Scientist: The target is the histidine biosynthesis bifunctional protein HisIE from Lentilactobacillus, possibly just one domain of it.

Target sequence: MVPTIVVDDKTDQVLMMAYVNEESYQLSLKTMQTWFWSRSRKELWHKGETSGNTQQIVAIQIDCDEDTLLMRVIPAGPACHTGHTSCFYRTVVDKNQEE

Starting binder sequence: MYREIARAQREEMARNDPENYEANMDFLDNFVEEFESPAQRRRARALRPVMQDMIFYHMALGRELGLPAATVARALKGVHRGFRRAVRS

Co-folded model of the target and the binder:
């Protein structure tokens, strides 16, 4: 279980900290939305599941010491109406189109 | 001081980003729950308010000074590591 720091990719501001275990990490990769582990509640936690204010993952970085994750996200608003959460989000694989 | 800055950041986040505020409170609770020893857990609870202030202080400072998120994240990693050591010593 590792501490994770969540960063708004648009504003470059730190939004929150949370813990991630193996299962929540795999769910995050599968969905490209942040999933965490709550030890105090003893449950997996999908940020924004009820409200729709989910966090779309655009990058995951691991610290050199392998003891901390950094997740860059685009937060969704409540106006998003699909199972996919964001009206717009940055595509991680499109960085080659700068020219 | 740093406690005033931390409080202002907490109050603003609770008002404007309540889900993120609650996530950060859950993170602090999970930090306390990491320790199984009753003595360590008591120390972690005693330190929780100071750790809370340090986390929100760095978030506020990063925002106010326009620091790169990587710089703030490194500071927050240090806060977490330092408080784990303090509880375990």
């Amino acid at each position: 279980m590792v501490p994770t720091i969540v960063v708004d990719d648009k504003t470059d501001q730190v939004l929150m900290m949370a813990y991630v275990n193996e299962e929540s990490y795999q769910l995050s990769l599968k969905t490209m939305q942040t999933w965490f582990w709550s030890r105090s509640r003893k449950e997996l936690w999908h940020k924004g599941e009820t409200s729709g204010n989910t966090q779309q993952i655009v990058a995951i970085q691991i610290d050199c010491d392998e003891d901390t994750l950094l997740m860059r996200v685009i937060p969704a608003g409540p106006a998003c109406h699909t199972g996919h959460t964001s009206c717009f989000y940055r595509t991680v694989v499109d960085k080659n189109q700068e020219e | 001081m740093y406690r005033e800055i931390a409080r202002a950041q907490r109050e603003e986040m609770a008002r404007n980003d309540p889900e993120n505020y609650e996530a950060n409170m859950d993170f602090l609770d999970n930090f306390v729950e990491e320790f199984e020893s009753p003595a360590q857990r008591r120390r972690a609870r005693a330190l929780r308010p100071v750790m809370q202030d340090m986390i929100f202080y760095h978030m506020a400072l990063g925002r106010e000074l326009g620091l790169p998120a990587a710089t703030v994240a490194r500071a927050l990693k240090g806060v977490h590591r330092g408080f784990r050591r303090a509880v375990r010593s």

Colleague: All structures and binding changes here are computed, and none has been confirmed by measurement.

Scientist: The first candidate changes the binder's glutamate 19 to threonine and phenylalanine 27 to asparagine. How would you characterise the outcome?

Colleague: Predicted binding is greatly impaired. Thr19 touches the target's Trp45 and Lys47, but loses glutamate's salt bridge to Lys47 and hydrogen bond to Ser51. Asn27 still meets the target's Met17, Ala18 and Tyr19, though a small amide probably covers that nonpolar patch poorly. We keep the starting design.

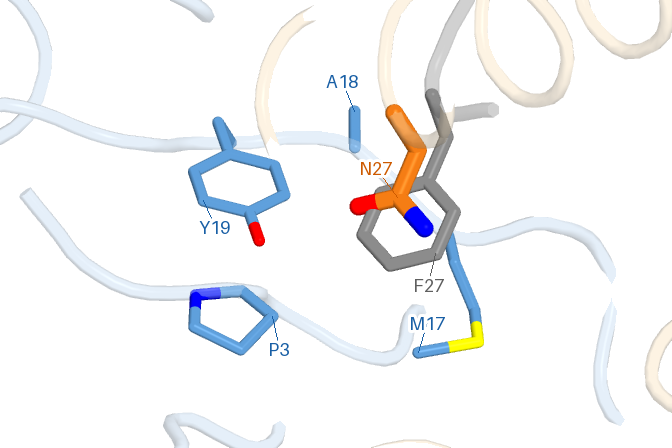
Phenylalanine 27 to asparagine beside the target's Pro3, Met17, Ala18 and Tyr19, with the old side chain gray, the new one orange and target residues blue. Throughout, dashed lines are the polar contacts of just the one model drawn; a bond that most other predictions lack is treated as absent in the text.

Scientist: With asparagine 30 to aspartate and glutamate 33 to alanine, would the binder hold on more firmly?

Colleague: Yes, more firmly, by prediction. Asp30 keeps asparagine's hydrogen bonds to the target's Ser40 and the backbone of Arg39 and Ser40, and a negative charge may suit this arginine-rich loop. Ala33 still touches Arg39 but leaves Ser40. Neither mutation can take sole credit, and both enter the working design.

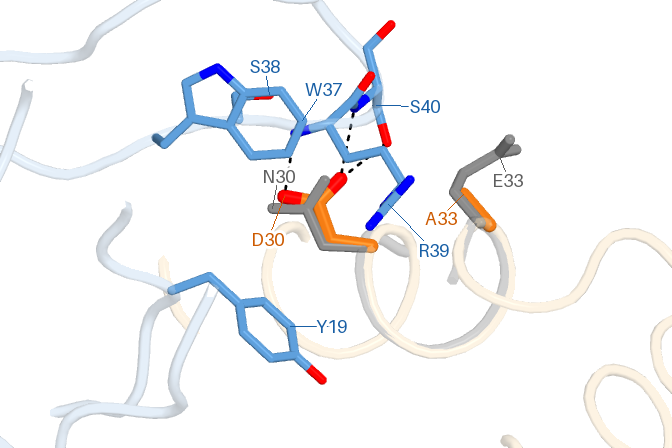
Asparagine 30 to aspartate and glutamate 33 to alanine, with the target's Tyr19 and Trp37 through Ser40.

Scientist: Sort glutamate 19 to aspartate, phenylalanine 27 to tyrosine and leucine 76 to tryptophan: stronger binder, weaker, or no change?

Colleague: A much weaker binder in the model. The shorter Asp19 keeps its hydrogen bond to the target's Ser51 but loses the Lys47 salt bridge. Tyr27 loses the target's Pro3, and Trp76 loses Val14, so larger rings bring no extra coverage. The working design stays.

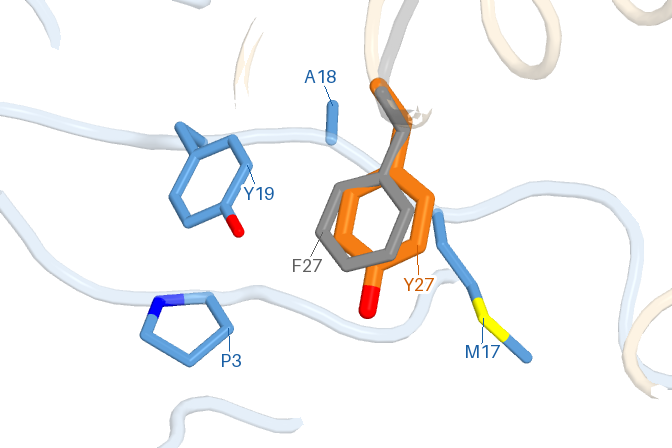
Phenylalanine 27 to tyrosine, with the target's Pro3, Met17, Ala18 and Tyr19.

Scientist: Rate leucine 76 to methionine with arginine 81 to leucine: positive, negative or null for affinity?

Colleague: Negative, the prediction says. Met76 keeps the target's Val14 and Met17 but misses Ile5. Uncharged Leu81 cannot replace arginine's salt bridges to the target's Asp65 and Asp67. Either loss could matter, and both mutations are dropped.

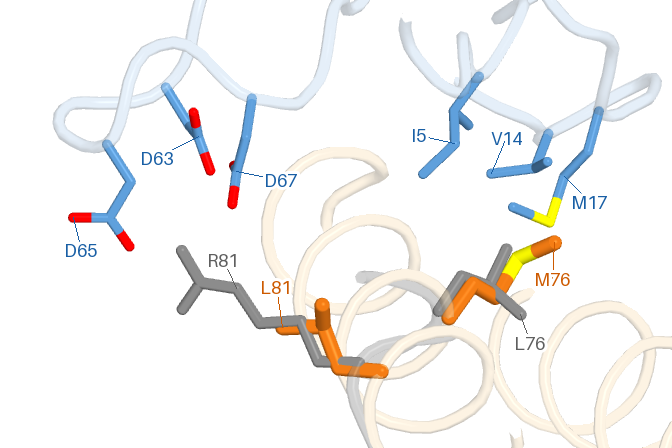
Leucine 76 to methionine and arginine 81 to leucine, with the target's Ile5, Val14, Met17, Asp63, Asp65 and Asp67.

Scientist: Does isoleucine 55 to leucine with histidine 80 to tryptophan gain or lose affinity?

Colleague: It loses predicted affinity, so we leave it aside. Leu55 meets the target's Met17 as isoleucine does. His80 rests against the target's Pro3 and hydrogen-bonds to Tyr19, whereas Trp80 finds no lasting partner, perhaps because it is too bulky.

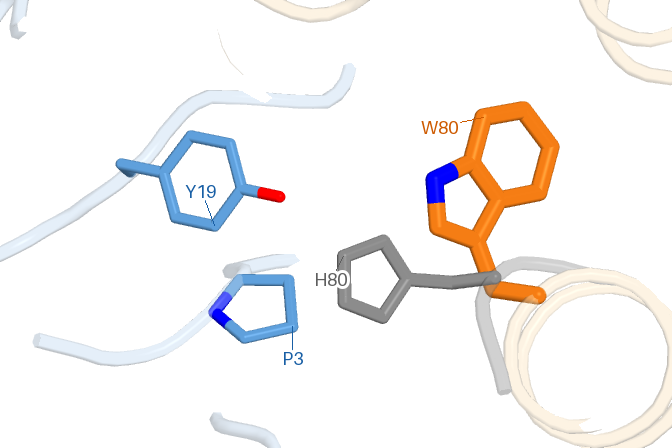
Histidine 80 to tryptophan, with the target's Pro3 and Tyr19.

Scientist: Would methionine 59 to isoleucine and histidine 80 to leucine tighten or loosen the grip?

Colleague: They are expected to loosen it. Ile59 retains the target's Val14 but loses Met16. Leu80 touches the target's Pro3 and Met17 but cannot hydrogen-bond to Tyr19. Both replacements for His80 lose that bond, which suggests it matters. Neither mutation is kept.

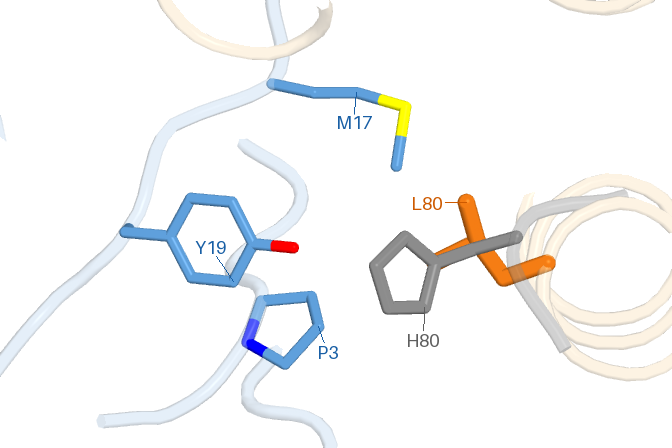
Histidine 80 to leucine, with the target's Pro3, Met17 and Tyr19.

Scientist: What is the outcome of aspartate 17 to asparagine, asparagine 24 to phenylalanine and arginine 63 to glutamine?

Colleague: Predicted binding is essentially unchanged. The binder's position 17, in a loop, has no stable target contact either way. Phe24 trades a hydrogen bond to the target's Met17 backbone for contact along Leu15, Met16 and Met17, while Gln63 lets go of the target's Gln13. Gains and losses may cancel. The working design stands.

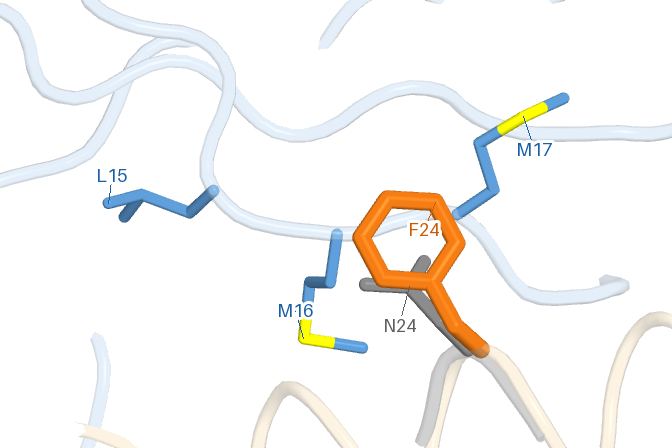
Asparagine 24 to phenylalanine, with the target's Leu15, Met16 and Met17.

Scientist: Would arginine 63 to methionine, alanine 69 to lysine and leucine 76 to methionine give a firmer hold?

Colleague: No, the predicted hold is far less firm. Met63 still meets the target's Gln13, but Met76 again misses Ile5. Ala69 sits against the target's Val7 and Asp12, with a backbone hydrogen bond to Asp12. Lysine loses that bond and brings positive charge near the target's Arg72, plausibly causing repulsion. None goes forward.

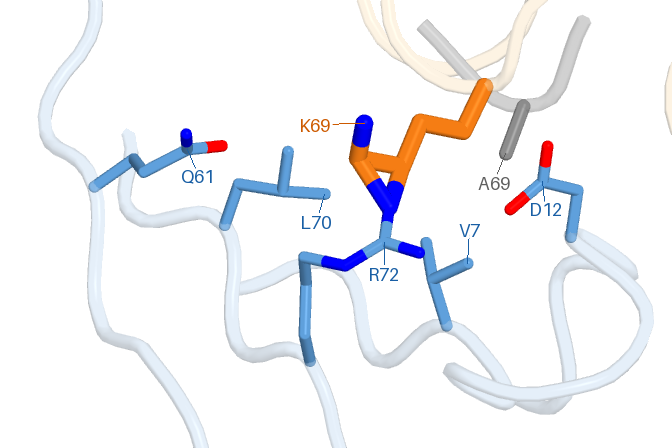
Alanine 69 to lysine, with the target's Val7, Asp12, Gln61, Leu70 and Arg72.

Scientist: Stronger, weaker or no change for arginine 63 to lysine, alanine 73 to leucine and lysine 77 to leucine?

Colleague: Much weaker, as computed. Lys63 keeps the target's Gln13, and Leu73 adds Leu70 to its Ile5 contact. Leu77 touches the target's Ile5 and Thr68 but gives up lysine's salt bridges to Asp63 and Asp65. Leaving that acidic patch without this partner may outweigh the added nonpolar contact. We discard all three.

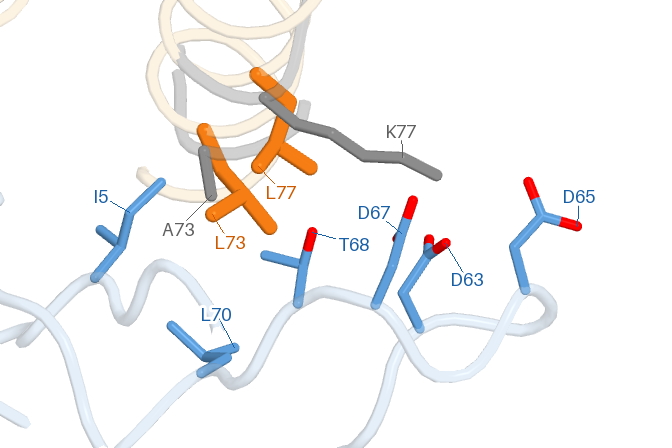
Lysine 77 to leucine and alanine 73 to leucine, with the target's Ile5, Asp63, Asp65, Asp67, Thr68 and Leu70.

Scientist: How do tyrosine 2 to proline, alanine 75 to proline and arginine 88 to leucine rate for affinity?

Colleague: Positive in the prediction, and all three join the working design. None of these positions holds the target, before or after, so their contacts don't explain it. Elsewhere, the binder's Asn24 gains a hydrogen bond to the target's Leu15 backbone, and Asp30 gains one to Ser38, though the binder's Asn20 and Ala73 lose contacts. The helices may settle differently, but proline usually disrupts a helix, so this is no general recipe.

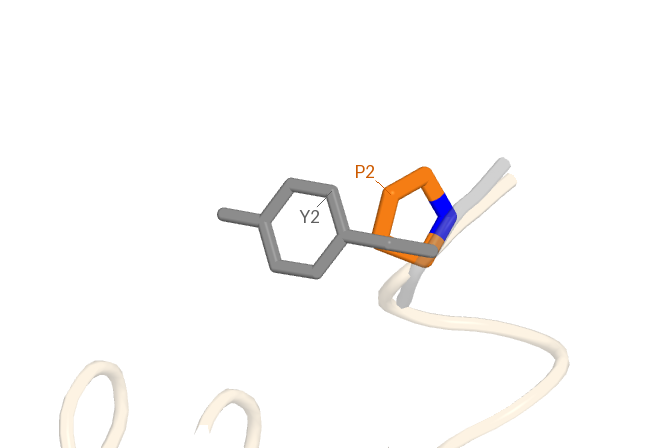
Tyrosine 2 to proline, with no target residue close enough to draw.

Scientist: Is affinity gained or lost with alanine 33 to glutamate and arginine 81 to lysine?

Colleague: Neither; predicted affinity is about the same. Glu33 touches the target's Arg39 and Ser40, as alanine now does. Arg81 only grazes the target's Asp65 in the working design, while Lys81 forms salt bridges with Asp65 and Asp67. The binder's Asp30 loses its bond to the target's Ser38, possibly offsetting that. Neither mutation is adopted.

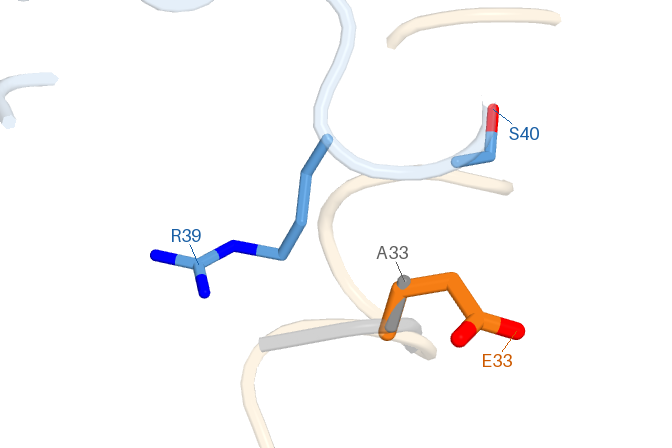
Alanine 33 to glutamate, with the target's Arg39 and Ser40.

Scientist: Do phenylalanine 27 to arginine and alanine 69 to glutamate tighten or loosen the grip?

Colleague: They loosen it greatly in the prediction, and are set aside. The binder cannot be placed reliably, so its new contacts are unknown. Presumably charge suits neither the target's Met17, Ala18 and Tyr19 patch under the binder's Phe27, nor the space by the target's Val7 and Asp12 that alanine fills.

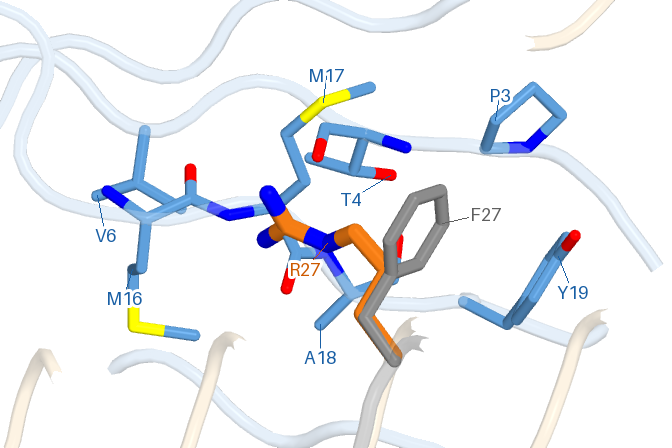
Phenylalanine 27 to arginine, laid onto the earlier design's pose, with the target's Pro3, Thr4, Val6 and Met16 through Tyr19.

Scientist: Characterise methionine 59 to phenylalanine, leucine 67 to methionine and leucine 76 to tyrosine.

Colleague: Modelled binding is severely impaired. Phe59 keeps the target's Val14 but loses Met16, and Met67 only brushes the target's Asp12, like leucine. Tyr76 adds the target's Ile5 to Val14 and Met17, yet hydrogen bonds from the binder's Glu19, Asn24 and Asp30 disappear. The rings may shift the binder's seating. The working design is unchanged.

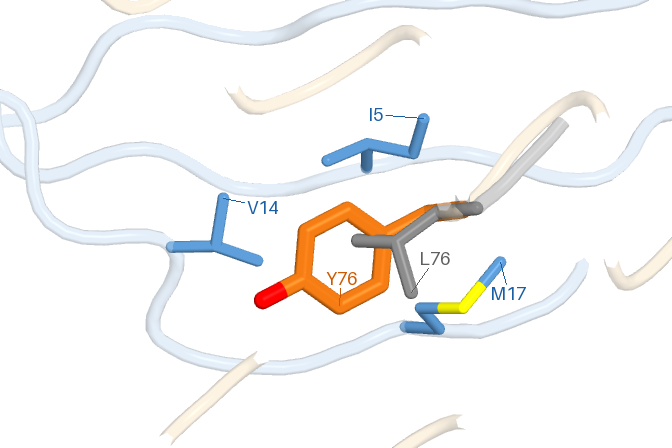
Leucine 76 to tyrosine, with the target's Ile5, Val14 and Met17.

Scientist: Would the binder hold more firmly with phenylalanine 27 to threonine, phenylalanine 31 to glutamate and glutamate 34 to arginine?

Colleague: No, far less firmly by prediction, with no trustworthy bound arrangement. In the working design, Phe31 skims the target's Tyr19 and Glu34 touches its Met1. Removing Phe27 and Phe31 together probably strips the second helix of much of its nonpolar face. We keep none of them.

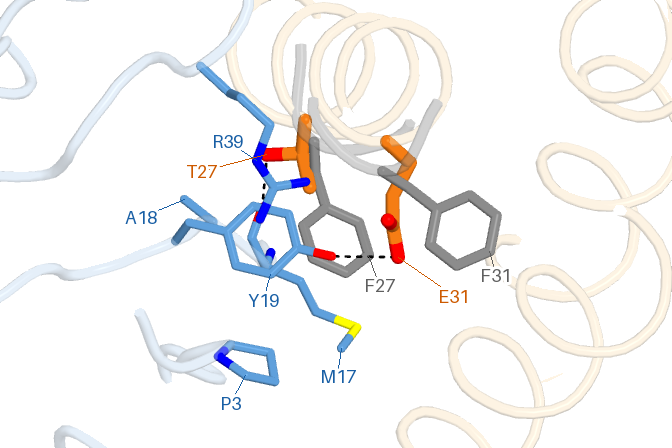
Phenylalanine 27 to threonine and phenylalanine 31 to glutamate, with the target's Pro3, Met17, Ala18, Tyr19 and Arg39.

Scientist: Which bin takes proline 2 to phenylalanine, alanine 33 to glutamate and arginine 81 to lysine?

Colleague: Weaker binder, as predicted, so it is not adopted. Glu33 again meets the target's Arg39 and Ser40, and Lys81 bridges to Asp65 and Asp67. That pair alone changes little, which points to the binder's Phe2. It makes no lasting target contact, so the reason is unclear.

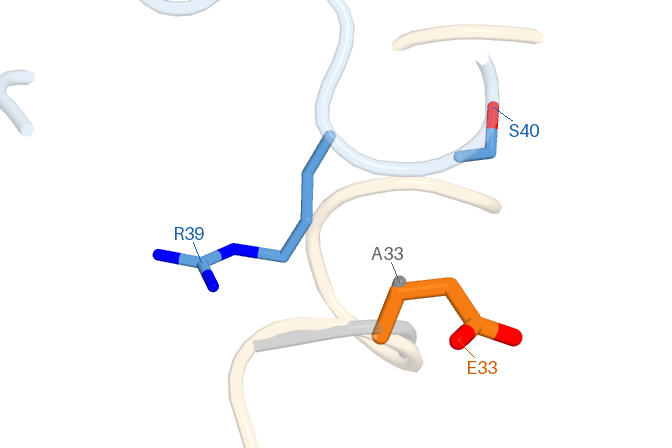
Alanine 33 to glutamate, with the target's Arg39 and Ser40.

Scientist: Positive, negative or null for phenylalanine 27 to glutamine, aspartate 30 to glutamate and leucine 76 to phenylalanine?

Colleague: Strongly negative in the model, which cannot settle on a placement. Gln27 removes the ring, longer Glu30 may overshoot aspartate's hydrogen bonds to the target's Ser38 through Ser40, and Phe76 may crowd the target's Val14 and Met17. Their effects cannot be separated, and none is kept.

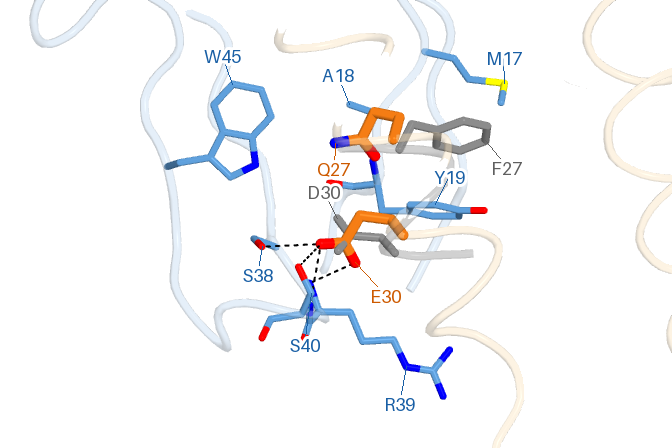
Aspartate 30 to glutamate and phenylalanine 27 to glutamine, with the target's Met17 through Tyr19, Ser38 through Ser40 and Trp45.

Scientist: Which design comes out best overall?

Colleague: The working design, with Pro2, Asp30, Ala33, Pro75 and Leu88. It is predicted to bind better than the start, through a confidently modelled interface.

Final binder sequence: MPREIARAQREEMARNDPENYEANMDFLDDFVAEFESPAQRRRARALRPVMQDMIFYHMALGRELGLPAATVARPLKGVHRGFRRAVLS

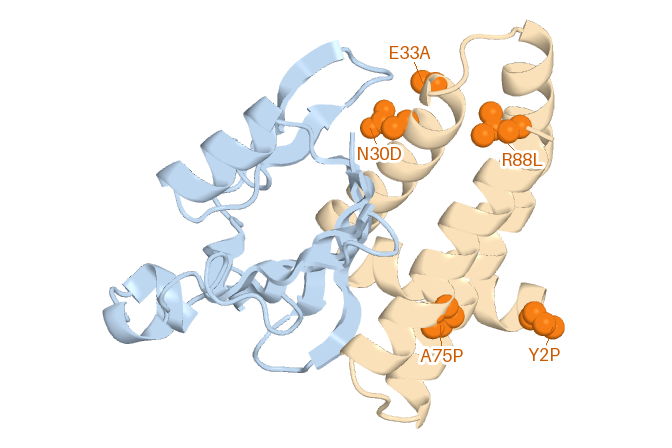
The whole final complex, with the target pale blue, the binder pale orange and side chains that differ from the start as orange spheres.

Scientist: What does this target want from a binder?

Colleague: The predictions favor well-fitted nonpolar side chains over the target's strand surface from Val14 to Tyr19, supplied by the binder's Phe27, Ile55, Met59, Val72 and Leu76. Every candidate replacing Phe27, Met59 or Leu76 fares worse, though always alongside other mutations.

Around that patch, they favor matched polar partners: the binder's Glu19 for the target's Lys47, Asp26 for Arg41, Asp30 for the Ser38 to Ser40 stretch, Lys77 for Asp63, and His80 for Tyr19. The binder's position 69 appears to need a small side chain, while position 33 seems tolerant.

In the binder, the predictions argue against polar replacements at 27, rings at 59 or 76, long charged residues at 69, shortening Glu19, and giving up the charge at 77 or the hydrogen bond at 80.